# Antibody variants against a RelE/ParE family toxin

The target was a type II toxin-antitoxin system RelE/ParE family toxin from Flavobacteriaceae: MSNDRYSIFWTSIAKQSYVNELDFIKYKWNLKEVEKFMHMVEHQLSLLSNNVLQGRLSVKTGIYKLMISKQTSLFYVYRKDKKQIDLLLFWNNSKNPKALKNLLSKFKS

The starting binder was an antibody Fv: VH: QVQLVQSGAEVKKPGASVKVSCKAFGYTFTDYQIHWVRQAPGQGLEWVGWINPKSGNTNYAQKFQGRVTMTRDTSISTAYMELSRLRSDDTAVYYCARSPGLNNGMNIWGQGTMVTVSS VL: DIQMTQSPSSVSASVGDRVTIACRASESSNSLLNWYQQRPGKAPQLLIYAFKILDSGVPSRFSGSGSGTDFTLTINSLQPEDFATYYCQQSNGGTVTFGGGTKLEIK

Backbone model:
Amino acid sequence: MSNDRYSIFWTSIAKQSYVNELDFIKYKWNLKEVEKFMHMVEHQLSLLSNNVLQGRLSVKTGIYKLMISKQTSLFYVYRKDKKQIDLLLFWNNSKNPKALKNLLSKFKS
Amino acid sequence: QVQLVQSGAEVKKPGASVKVSCKAFGYTFTDYQIHWVRQAPGQGLEWVGWINPKSGNTNYAQKFQGRVTMTRDTSISTAYMELSRLRSDDTAVYYCARSPGLNNGMNIWGQGTMVTVSS
Amino acid sequence: DIQMTQSPSSVSASVGDRVTIACRASESSNSLLNWYQQRPGKAPQLLIYAFKILDSGVPSRFSGSGSGTDFTLTINSLQPEDFATYYCQQSNGGTVTFGGGTKLEIK
């Protein structure tokens, strides 16, 4: 019934940036909001994995963007040869766009 | 307010089956994964498997494959773990635990159910 | 499957001491690392999730660190209620693995 179409792979940068977002939410609000965010992320990753949801594709880079919330975007790519989605970066939307561009340049398509 | 309440202790003979229940209170049952974790007397924690209550999907530790079945009844917010062909080294406390997702911590635990297997 | 090795298996310490508990994964995991505290006769409780985030109500004397395959839990000024067994935990490919545990005993 719920056959995952793609597996989810967390890159080192995705792990670190996710933790940074959790730290930010804990600092700005509280642990209740951290749990809500974690639940939201898990839900949306399930939808991505089952091909129910898809982010916006940047044709130039091959990188997809999914808005997790007003404050956080997820950047990811497909590895079709592995039936896998690679999570690249959880990005705080309030941060400098120049820093985002620099981080994403590390992920050549 | 948020809690998991498990069924009472069981004493079984080798070769029998046991079914432990775990009833959820204070949250939307289908939004969280339910894990089963056991602990033999004086030993560490051993993961048995998980169930996704929304879909009914399960994943079992290899050690238990073929002997464990995890189910749920969403109408009463209850998860079940059944372990068959019991042997004496299945004697343990069996916990259910909730997590927001597979990569997240198990943040609510039931009180545990002692299952004793002896002849 | 990832094997999680905790060290030491037990440690004796006095109130006020600083204690560090190590957890080593056999390979780099695709998941986040969590720590649990289990007091005698009680169910485990989540202590730290996502490597270093303290769960609700956990005192600031607890901290988590590490990356890759090597992780630590540190208690900075041991209190009487901290004498318990501590477990690390990760998932990989939908399976879950606990470390063997570290029993923290009063000296």
């Amino acid at each position: 019934m719920s056959n995952d179409r793609y597996s989810i792979f967390w890159t080192s940068i995705a792990k670190q940036s996710y933790v940074n977002e959790l730290d930010f939410i804990k600092y700005k609000w509280n642990l209740k909001e951290v749990e809500k965010f974690m639940h939201m992320v898990e839900h949306q990753l399930s939808l991505l994995s089952n091909n129910v949801l898809q982010g916006r594709l940047s044709v130039k880079t091959g990188i997809y963007k999914l808005m997790i919330s007003k404050q956080t975007s997820l950047f990811y790519v497909y590895r079709k040869d592995k039936k896998q989605i690679d999570l690249l970066l959880f990005w705080n939307n309030s941060k400098n766009p120049k820093a985002l561009k620099n981080l994403l340049s590390k992920f050549k398509s | 307010q948020v809690q998991l309440v498990q069924s009472g202790a069981e004493v079984k003979k080798p070769g029998a089956s046991v079914k432990v229940s775990c009833k959820a209170f204070g949250y939307t049952f289908t939004d969280y994964q339910i894990h089963w974790v056991r602990q033999a007397p004086g030993q560490g924690l051993e993961w048995v498997g998980w169930i996704n209550p929304k879909s009914g999907n399960t994943n079992y530790a290899q050690k238990f494959q073929g002997r464990v079945t995890m189910t749920r009844d969403t109408s009463i917010s209850t998860a079940y773990m059944e372990l068959s062909r019991l042997r004496s080294d299945d004697t343990a406390v069996y916990y259910c635990a909730r997590s927001p997702g597979l990569n997240n911590g198990m943040n609510i635990w039931g009180q545990g159910t002692m299952v004793t297997v002896s002849s | 499957d990832i094997q999680m090795t905790q060290s030491p298996s037990s440690v004796s310490a006095s109130v006020g001491d600083r204690v560090t508990i190590a957890c080593r994964a056999s390979e780099s995991s695709n998941s986040l690392l969590n720590w649990y505290q289990q007091r005698p006769g009680k169910a485990p409780q989540l202590l730290i999730y996502a490597f270093k985030i303290l769960d609700s109500g956990v005192p600031s004397r607890f901290s988590g660190s590490g990356s890759g395959t090597d992780f630590t839990l540190t208690i900075n000024s041991l209190q009487p209620e901290d004498f318990a067994t501590y477990y690390c935990q990760q998932s990989n490919g939908g399976t879950v693995t606990f470390g063997g545990g570290t029993k923290l005993e009063i000296k």

The site comprised a target strand, Ile8 to Trp10, and helical residues between Lys15 and Leu45. It mixed hydrophobic side chains, such as Trp10, Val19 and Met38, with the acidic Asp23, Glu35 and Glu42.

Binder residues are labelled VH or VL, and unlabelled residues belong to the target. Numbering is sequential along each chain. Each variant was compared with the baseline, the best design up to that point. All structures and binding changes were predicted by computation rather than observed in experiments.

## CDR-H3 and the light-chain loops

Here VH Asn104Trp was examined, and predicted binding was diminished. The original asparagine, in CDR-H3, lay against Met38, whereas the variant could not be placed reliably on the target. Tryptophan may have been too bulky for the space.

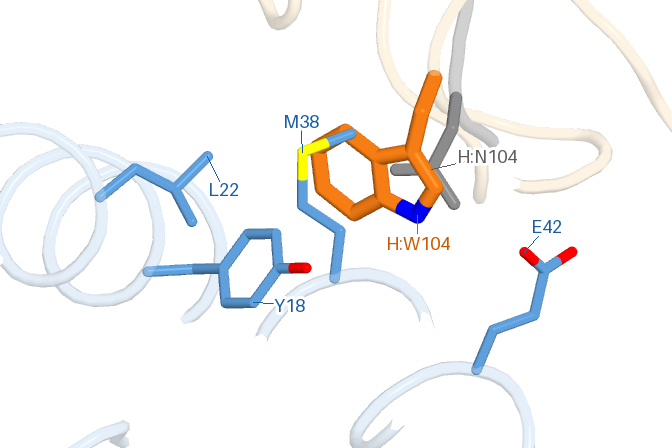
VH Asn104Trp is shown with the old side chain in gray, the new one in orange, and target Tyr18, Leu22, Met38 and Glu42 in blue. Only one of the repeated predictions is pictured each time, with dashes for its possible hydrogen bonds; a bond that most other predictions lack is treated as absent in the text.

The prediction for VH Gly101Glu/VL Ser31Phe was weaker binding. The CDR-H3 glycine had only grazed Glu42, as the CDR-L1 serine had Lys15, and the variant gave no dependable structure. A new carboxylate near Glu42 could be repelled, but the two mutations were not tested separately.

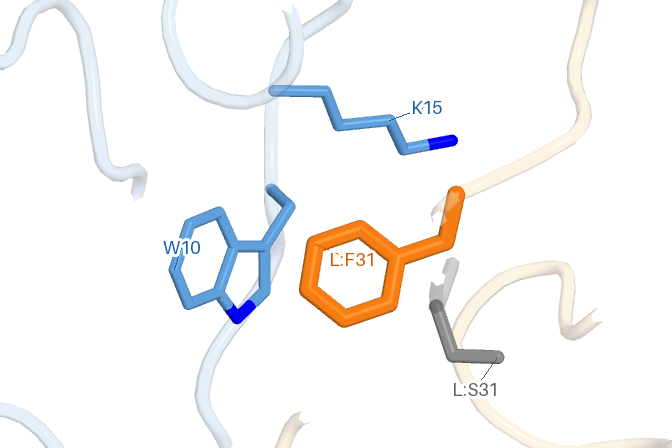
VL Ser31Phe is shown beside target Trp10 and Lys15.

Modelled binding by the VH Asn104Pro variant trailed that of the baseline. Its placement was too uncertain to show what became of the Met38 contact. Proline restricts the backbone and lacks asparagine's polar amide, and either difference might have mattered.

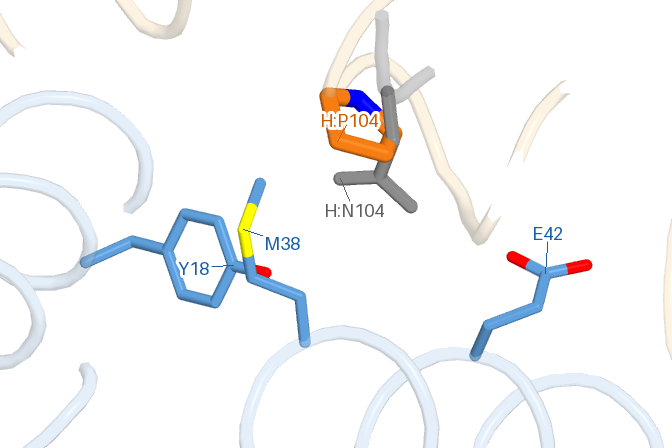
VH Asn104Pro is shown with target Tyr18, Met38 and Glu42.

With VL Leu32Phe/Phe51Tyr, the binder was predicted to hold the target more tightly, and this became the baseline. In CDR-L1, leucine had touched Lys15 and Tyr18; phenylalanine kept both and added Trp10 and Val19. In CDR-L2, tyrosine rested on Val19 just as its predecessor had. Broader packing by the flat ring of VL Phe32 was a plausible explanation, though neither mutation could be credited alone.

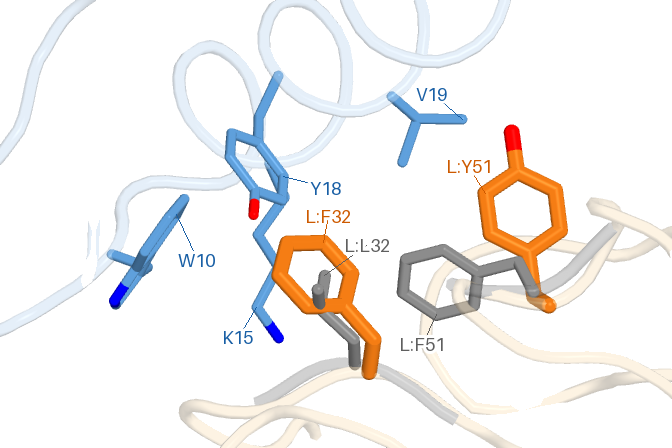
VL Leu32Phe/Phe51Tyr is shown with target Trp10, Lys15, Tyr18 and Val19.

Next VL Asn30Asp/Ser31Arg was examined, and computed binding was greatly diminished. VL Asn30 had hydrogen-bonded to the backbone of Ile8 and Trp10 while lying against Phe9 and Trp10. In this baseline, VL Ser31 also made a backbone hydrogen bond with Lys15. No reliable complex emerged for the variant. Aspartate cannot donate hydrogen bonds as asparagine does, which may have loosened the hold on the strand, but the long arginine could also have interfered.

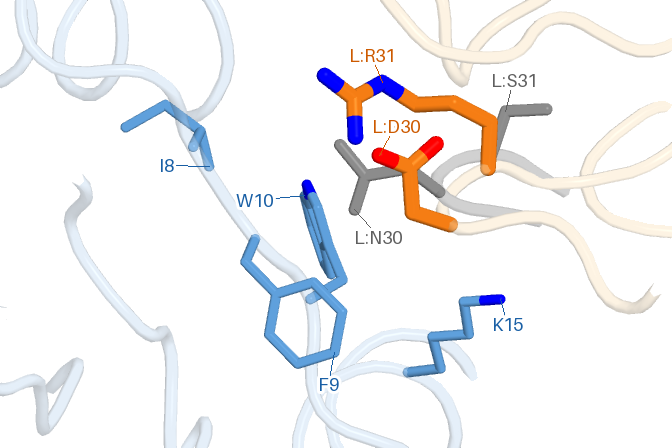
VL Asn30Asp/Ser31Arg is shown with target Ile8, Phe9, Trp10 and Lys15.

## CDR-H3 between Tyr18 and Glu42

By prediction, VH Gly101Pro made binding stronger, and it was carried forward. Where glycine had scarcely reached Glu42, proline nestled against Met38, His39 and Glu42, and neighbouring VH Pro100 gained contact with Met38. Backbone hydrogen bonds between VH Asp31 and His39 and between VL Ser31 and Lys15 were lost, as was the contact of VL Asn30 with Phe9. Added packing and a stiffer loop presumably outweighed those losses.

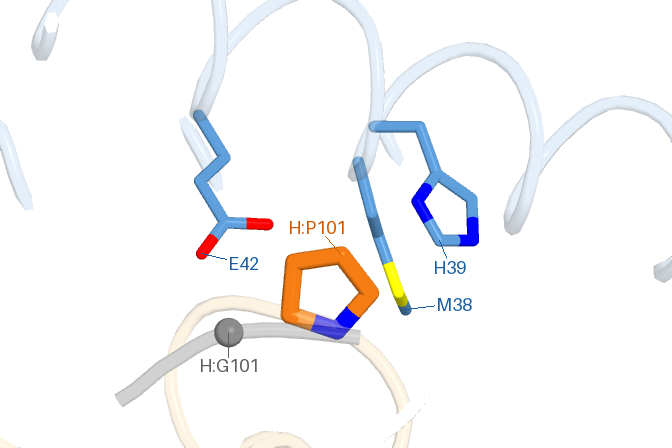
VH Gly101Pro is shown with target Met38, His39 and Glu42.

Predicted binding by the VH Leu102Tyr variant fell far behind that of the new baseline. Leucine had sat against the hydrophobic group of Trp10, Tyr18 and Val41. Tyrosine met Glu42 instead, and VH Pro100 lost Met38. The longer, hydroxyl-tipped side chain apparently did not fit where the branched one had.

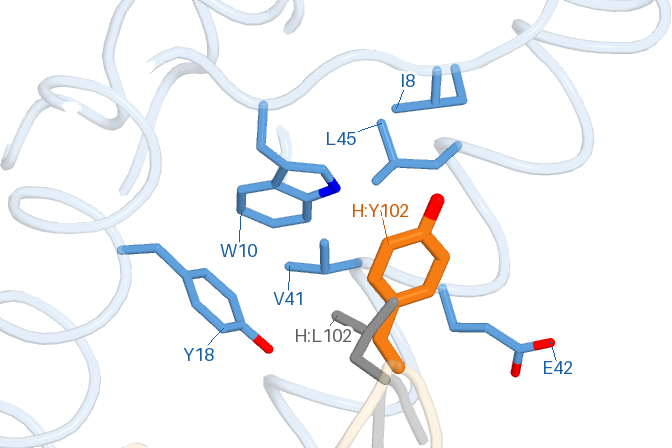
VH Leu102Tyr is shown with target Ile8, Trp10, Tyr18, Val41, Glu42 and Leu45.

With VH Asn104Tyr, the binder was expected to bind less tightly. In this baseline, the asparagine both touched Met38 and hydrogen-bonded to Tyr18. Tyrosine packed against both residues but gave up that bond, although the backbone bond between VL Ser31 and Lys15 returned. Ring packing seemed a poor exchange for a compact polar contact.

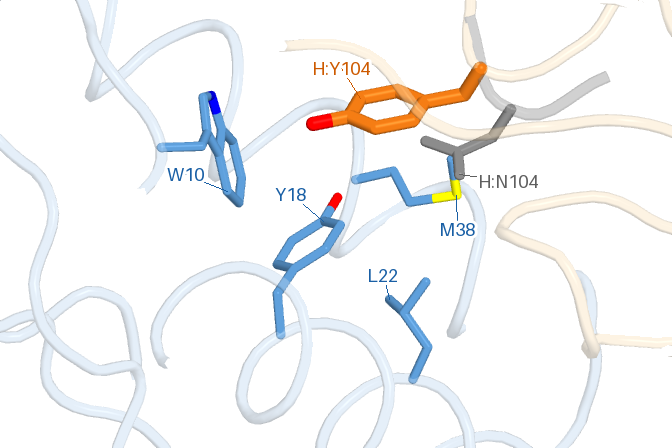
VH Asn104Tyr is shown with target Trp10, Tyr18, Leu22 and Met38.

## The light chain along the helices

When VL Tyr49Trp was examined, predicted binding was sharply diminished. This framework tyrosine had lain against target Leu31, Val34 and Met38, a reminder that an interface can extend beyond the CDRs. The variant had no trustworthy placement, so crowding by the larger ring was only a possible cause.

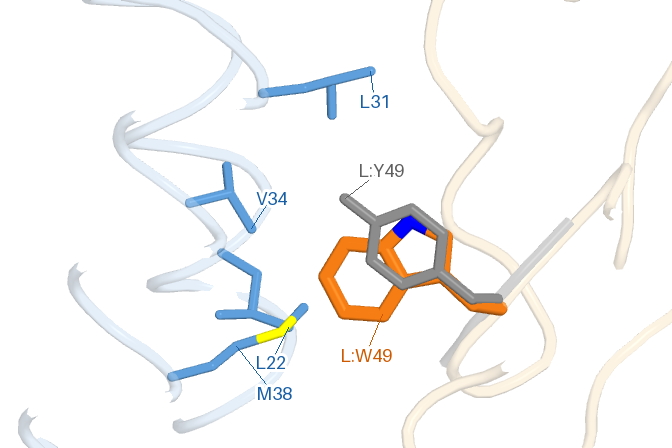
VL Tyr49Trp is overlaid on the baseline's pose, with target Leu22, Leu31, Val34 and Met38.

According to the prediction, VL Phe32Ile made binding much weaker. Phenylalanine had spanned Trp10, Lys15, Tyr18 and Val19, while the isoleucine variant could not be positioned with confidence. A shorter, branched side chain probably could not cover the same surface.

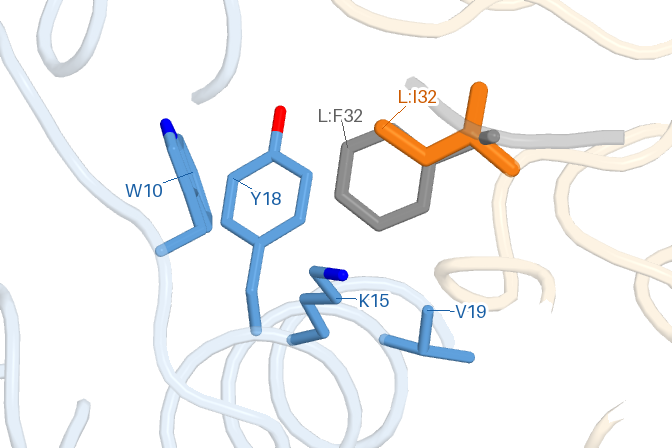
VL Phe32Ile is shown with target Trp10, Lys15, Tyr18 and Val19.

Computed binding by the VL Leu54Trp variant trailed that of the baseline by a wide margin. This CDR-L2 leucine had made a backbone hydrogen bond with Lys26, and the variant's arrangement on the target was uncertain. That contact alone did not explain so large an effect.

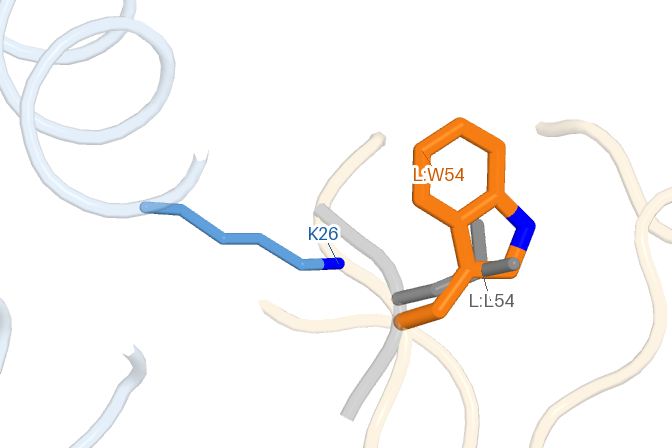
VL Leu54Trp is overlaid on the baseline's pose, beside target Lys26.

## CDR-H3 around Met38

With VH Asn104Phe, the modelled binder held the target far less tightly. Like tyrosine, phenylalanine lay against Tyr18 and Met38 without the hydrogen bond to Tyr18. VL Ser31 regained its backbone bond with Lys15, but VL Tyr49 lost contact with Met38. Taken together, the tryptophan, proline, tyrosine and phenylalanine variants suggested that this position suited a small, polar side chain.

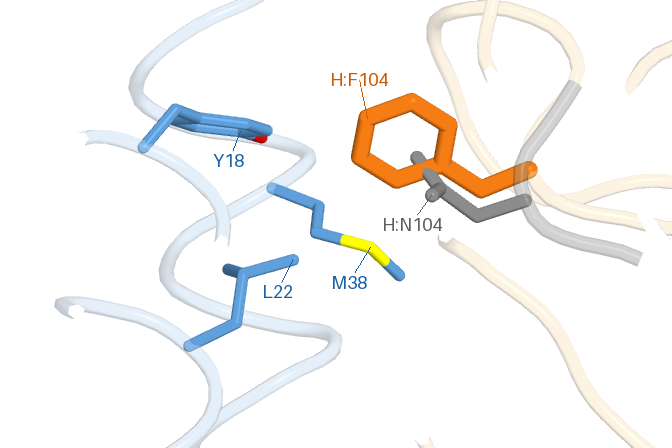
VH Asn104Phe is shown with target Tyr18, Leu22 and Met38.

Then VH Pro100Leu was examined. Predicted binding was enhanced, and the mutation joined the baseline. Proline had touched only Met38, whereas leucine also reached Glu35, and VH Leu102 gained a backbone hydrogen bond with Glu42. Leucine's greater reach and freer backbone may have let the loop settle along the helix.

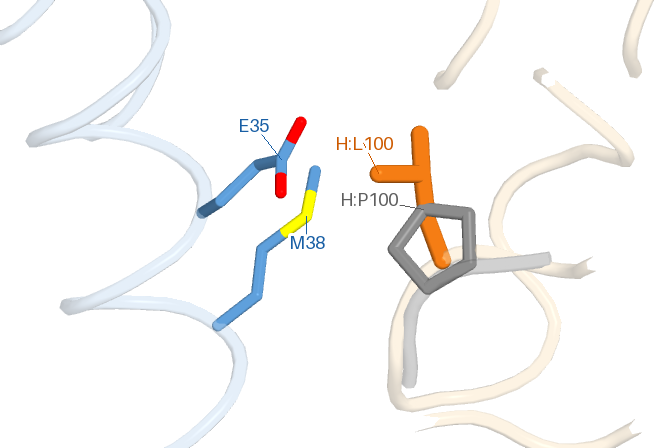
VH Pro100Leu is shown with target Glu35 and Met38.

VH Pro101Trp was predicted to make binding far weaker. Tryptophan retained proline's contacts with Met38 and Glu42 but not His39. Elsewhere, VH Leu102 lost Tyr18 and Val41, and VL Ala50 lost Val19. The large ring, or the loss of proline's rigidity, probably shifted the loop and spoiled its neighbour's packing.

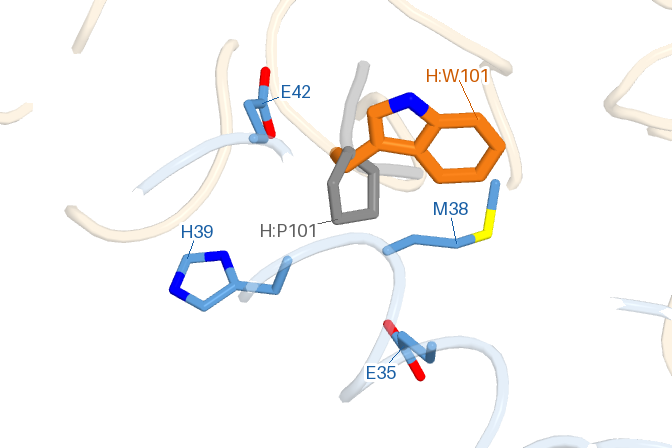
VH Pro101Trp is shown with target Glu35, Met38, His39 and Glu42.

## CDR-H1, CDR-L1 and CDR-L2

Expected binding by the VH Tyr32Leu/VL Phe32Tyr variant lagged far behind that of the baseline. In CDR-H1, leucine kept the tyrosine's contact with His39 but lost its hydrogen bond to Glu35. In CDR-L1, the new tyrosine touched only Lys15, giving up Trp10, Tyr18 and Val19. VL Asn30 also lost its bond to the Trp10 backbone, and VL Ile53 its contact with Asp23. Removing a bonded hydroxyl from VH and adding one at a largely nonpolar VL contact could each have been costly, and their shares were unresolved.

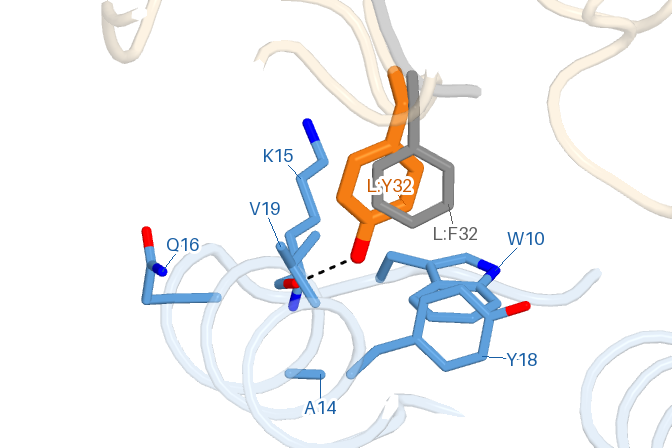
VL Phe32Tyr is shown with target Trp10, Ala14, Lys15, Gln16, Tyr18 and Val19.

With VL Lys52Arg, the binder was predicted to bind more tightly, and the mutation was kept. Arginine preserved the CDR-L2 lysine's contact with Val19 and salt bridge to Asp23, and added a hydrogen bond to Asn20. Its broad guanidinium group carries several donors, which likely let it serve both polar partners at once.

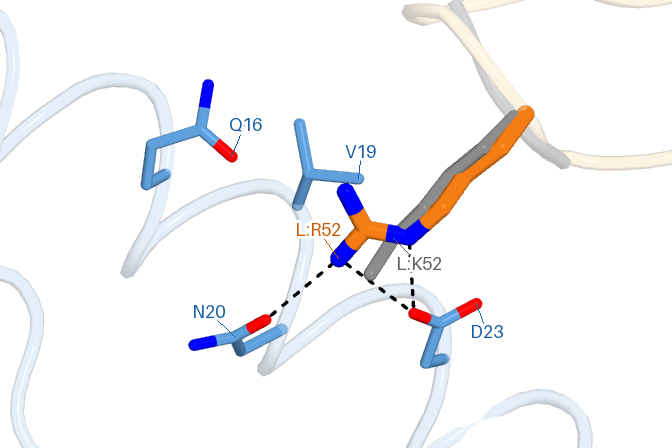
VL Lys52Arg is shown with target Gln16, Val19, Asn20 and Asp23.

## The whole interface

The best design carried VH Pro100Leu/Gly101Pro and VL Leu32Phe/Phe51Tyr/Lys52Arg. Its interface was modelled with confidence, and its predicted binding was far stronger than that of the start.

Its sequence was: VH: QVQLVQSGAEVKKPGASVKVSCKAFGYTFTDYQIHWVRQAPGQGLEWVGWINPKSGNTNYAQKFQGRVTMTRDTSISTAYMELSRLRSDDTAVYYCARSLPLNNGMNIWGQGTMVTVSS VL: DIQMTQSPSSVSASVGDRVTIACRASESSNSFLNWYQQRPGKAPQLLIYAYRILDSGVPSRFSGSGSGTDFTLTINSLQPEDFATYYCQQSNGGTVTFGGGTKLEIK

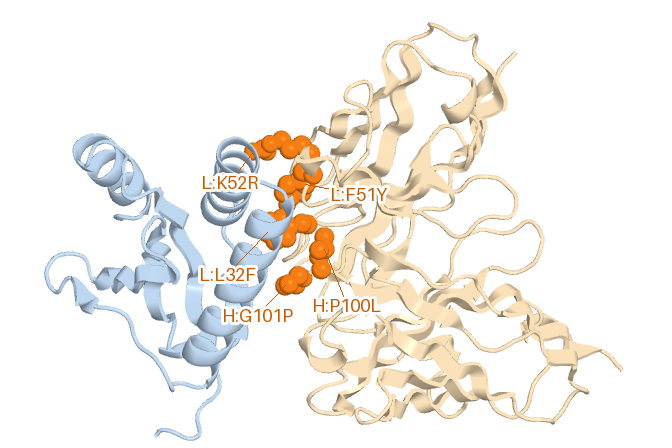
The final complex is shown with the target in pale blue, the binder in pale orange, and side chains that differ from the start as orange spheres.

The predictions favored moderately sized nonpolar side chains in CDR-H3: VH Leu100 and VH Pro101 around Met38, and VH Leu102 against Trp10, Tyr18 and Val41. They also favored an unsubstituted ring at VL Phe32, reaching from Trp10 to Val19, and VL Tyr49 against Val34 and Met38. VL Tyr51 covered Val19, though its own contribution was not isolated.

Around this packing, the favored polar contacts were VL Asn30 to the strand backbone, VL Arg52 to Asn20 and Asp23, and VH Tyr32 and VH Arg98 to Glu35, with asparagine retained at VH 104. The predictions argued against aromatic replacements at VH 101, VH 102 and VH 104, proline at VH 104, tryptophan at VL 49 or VL 54, and isoleucine or possibly tyrosine at VL 32.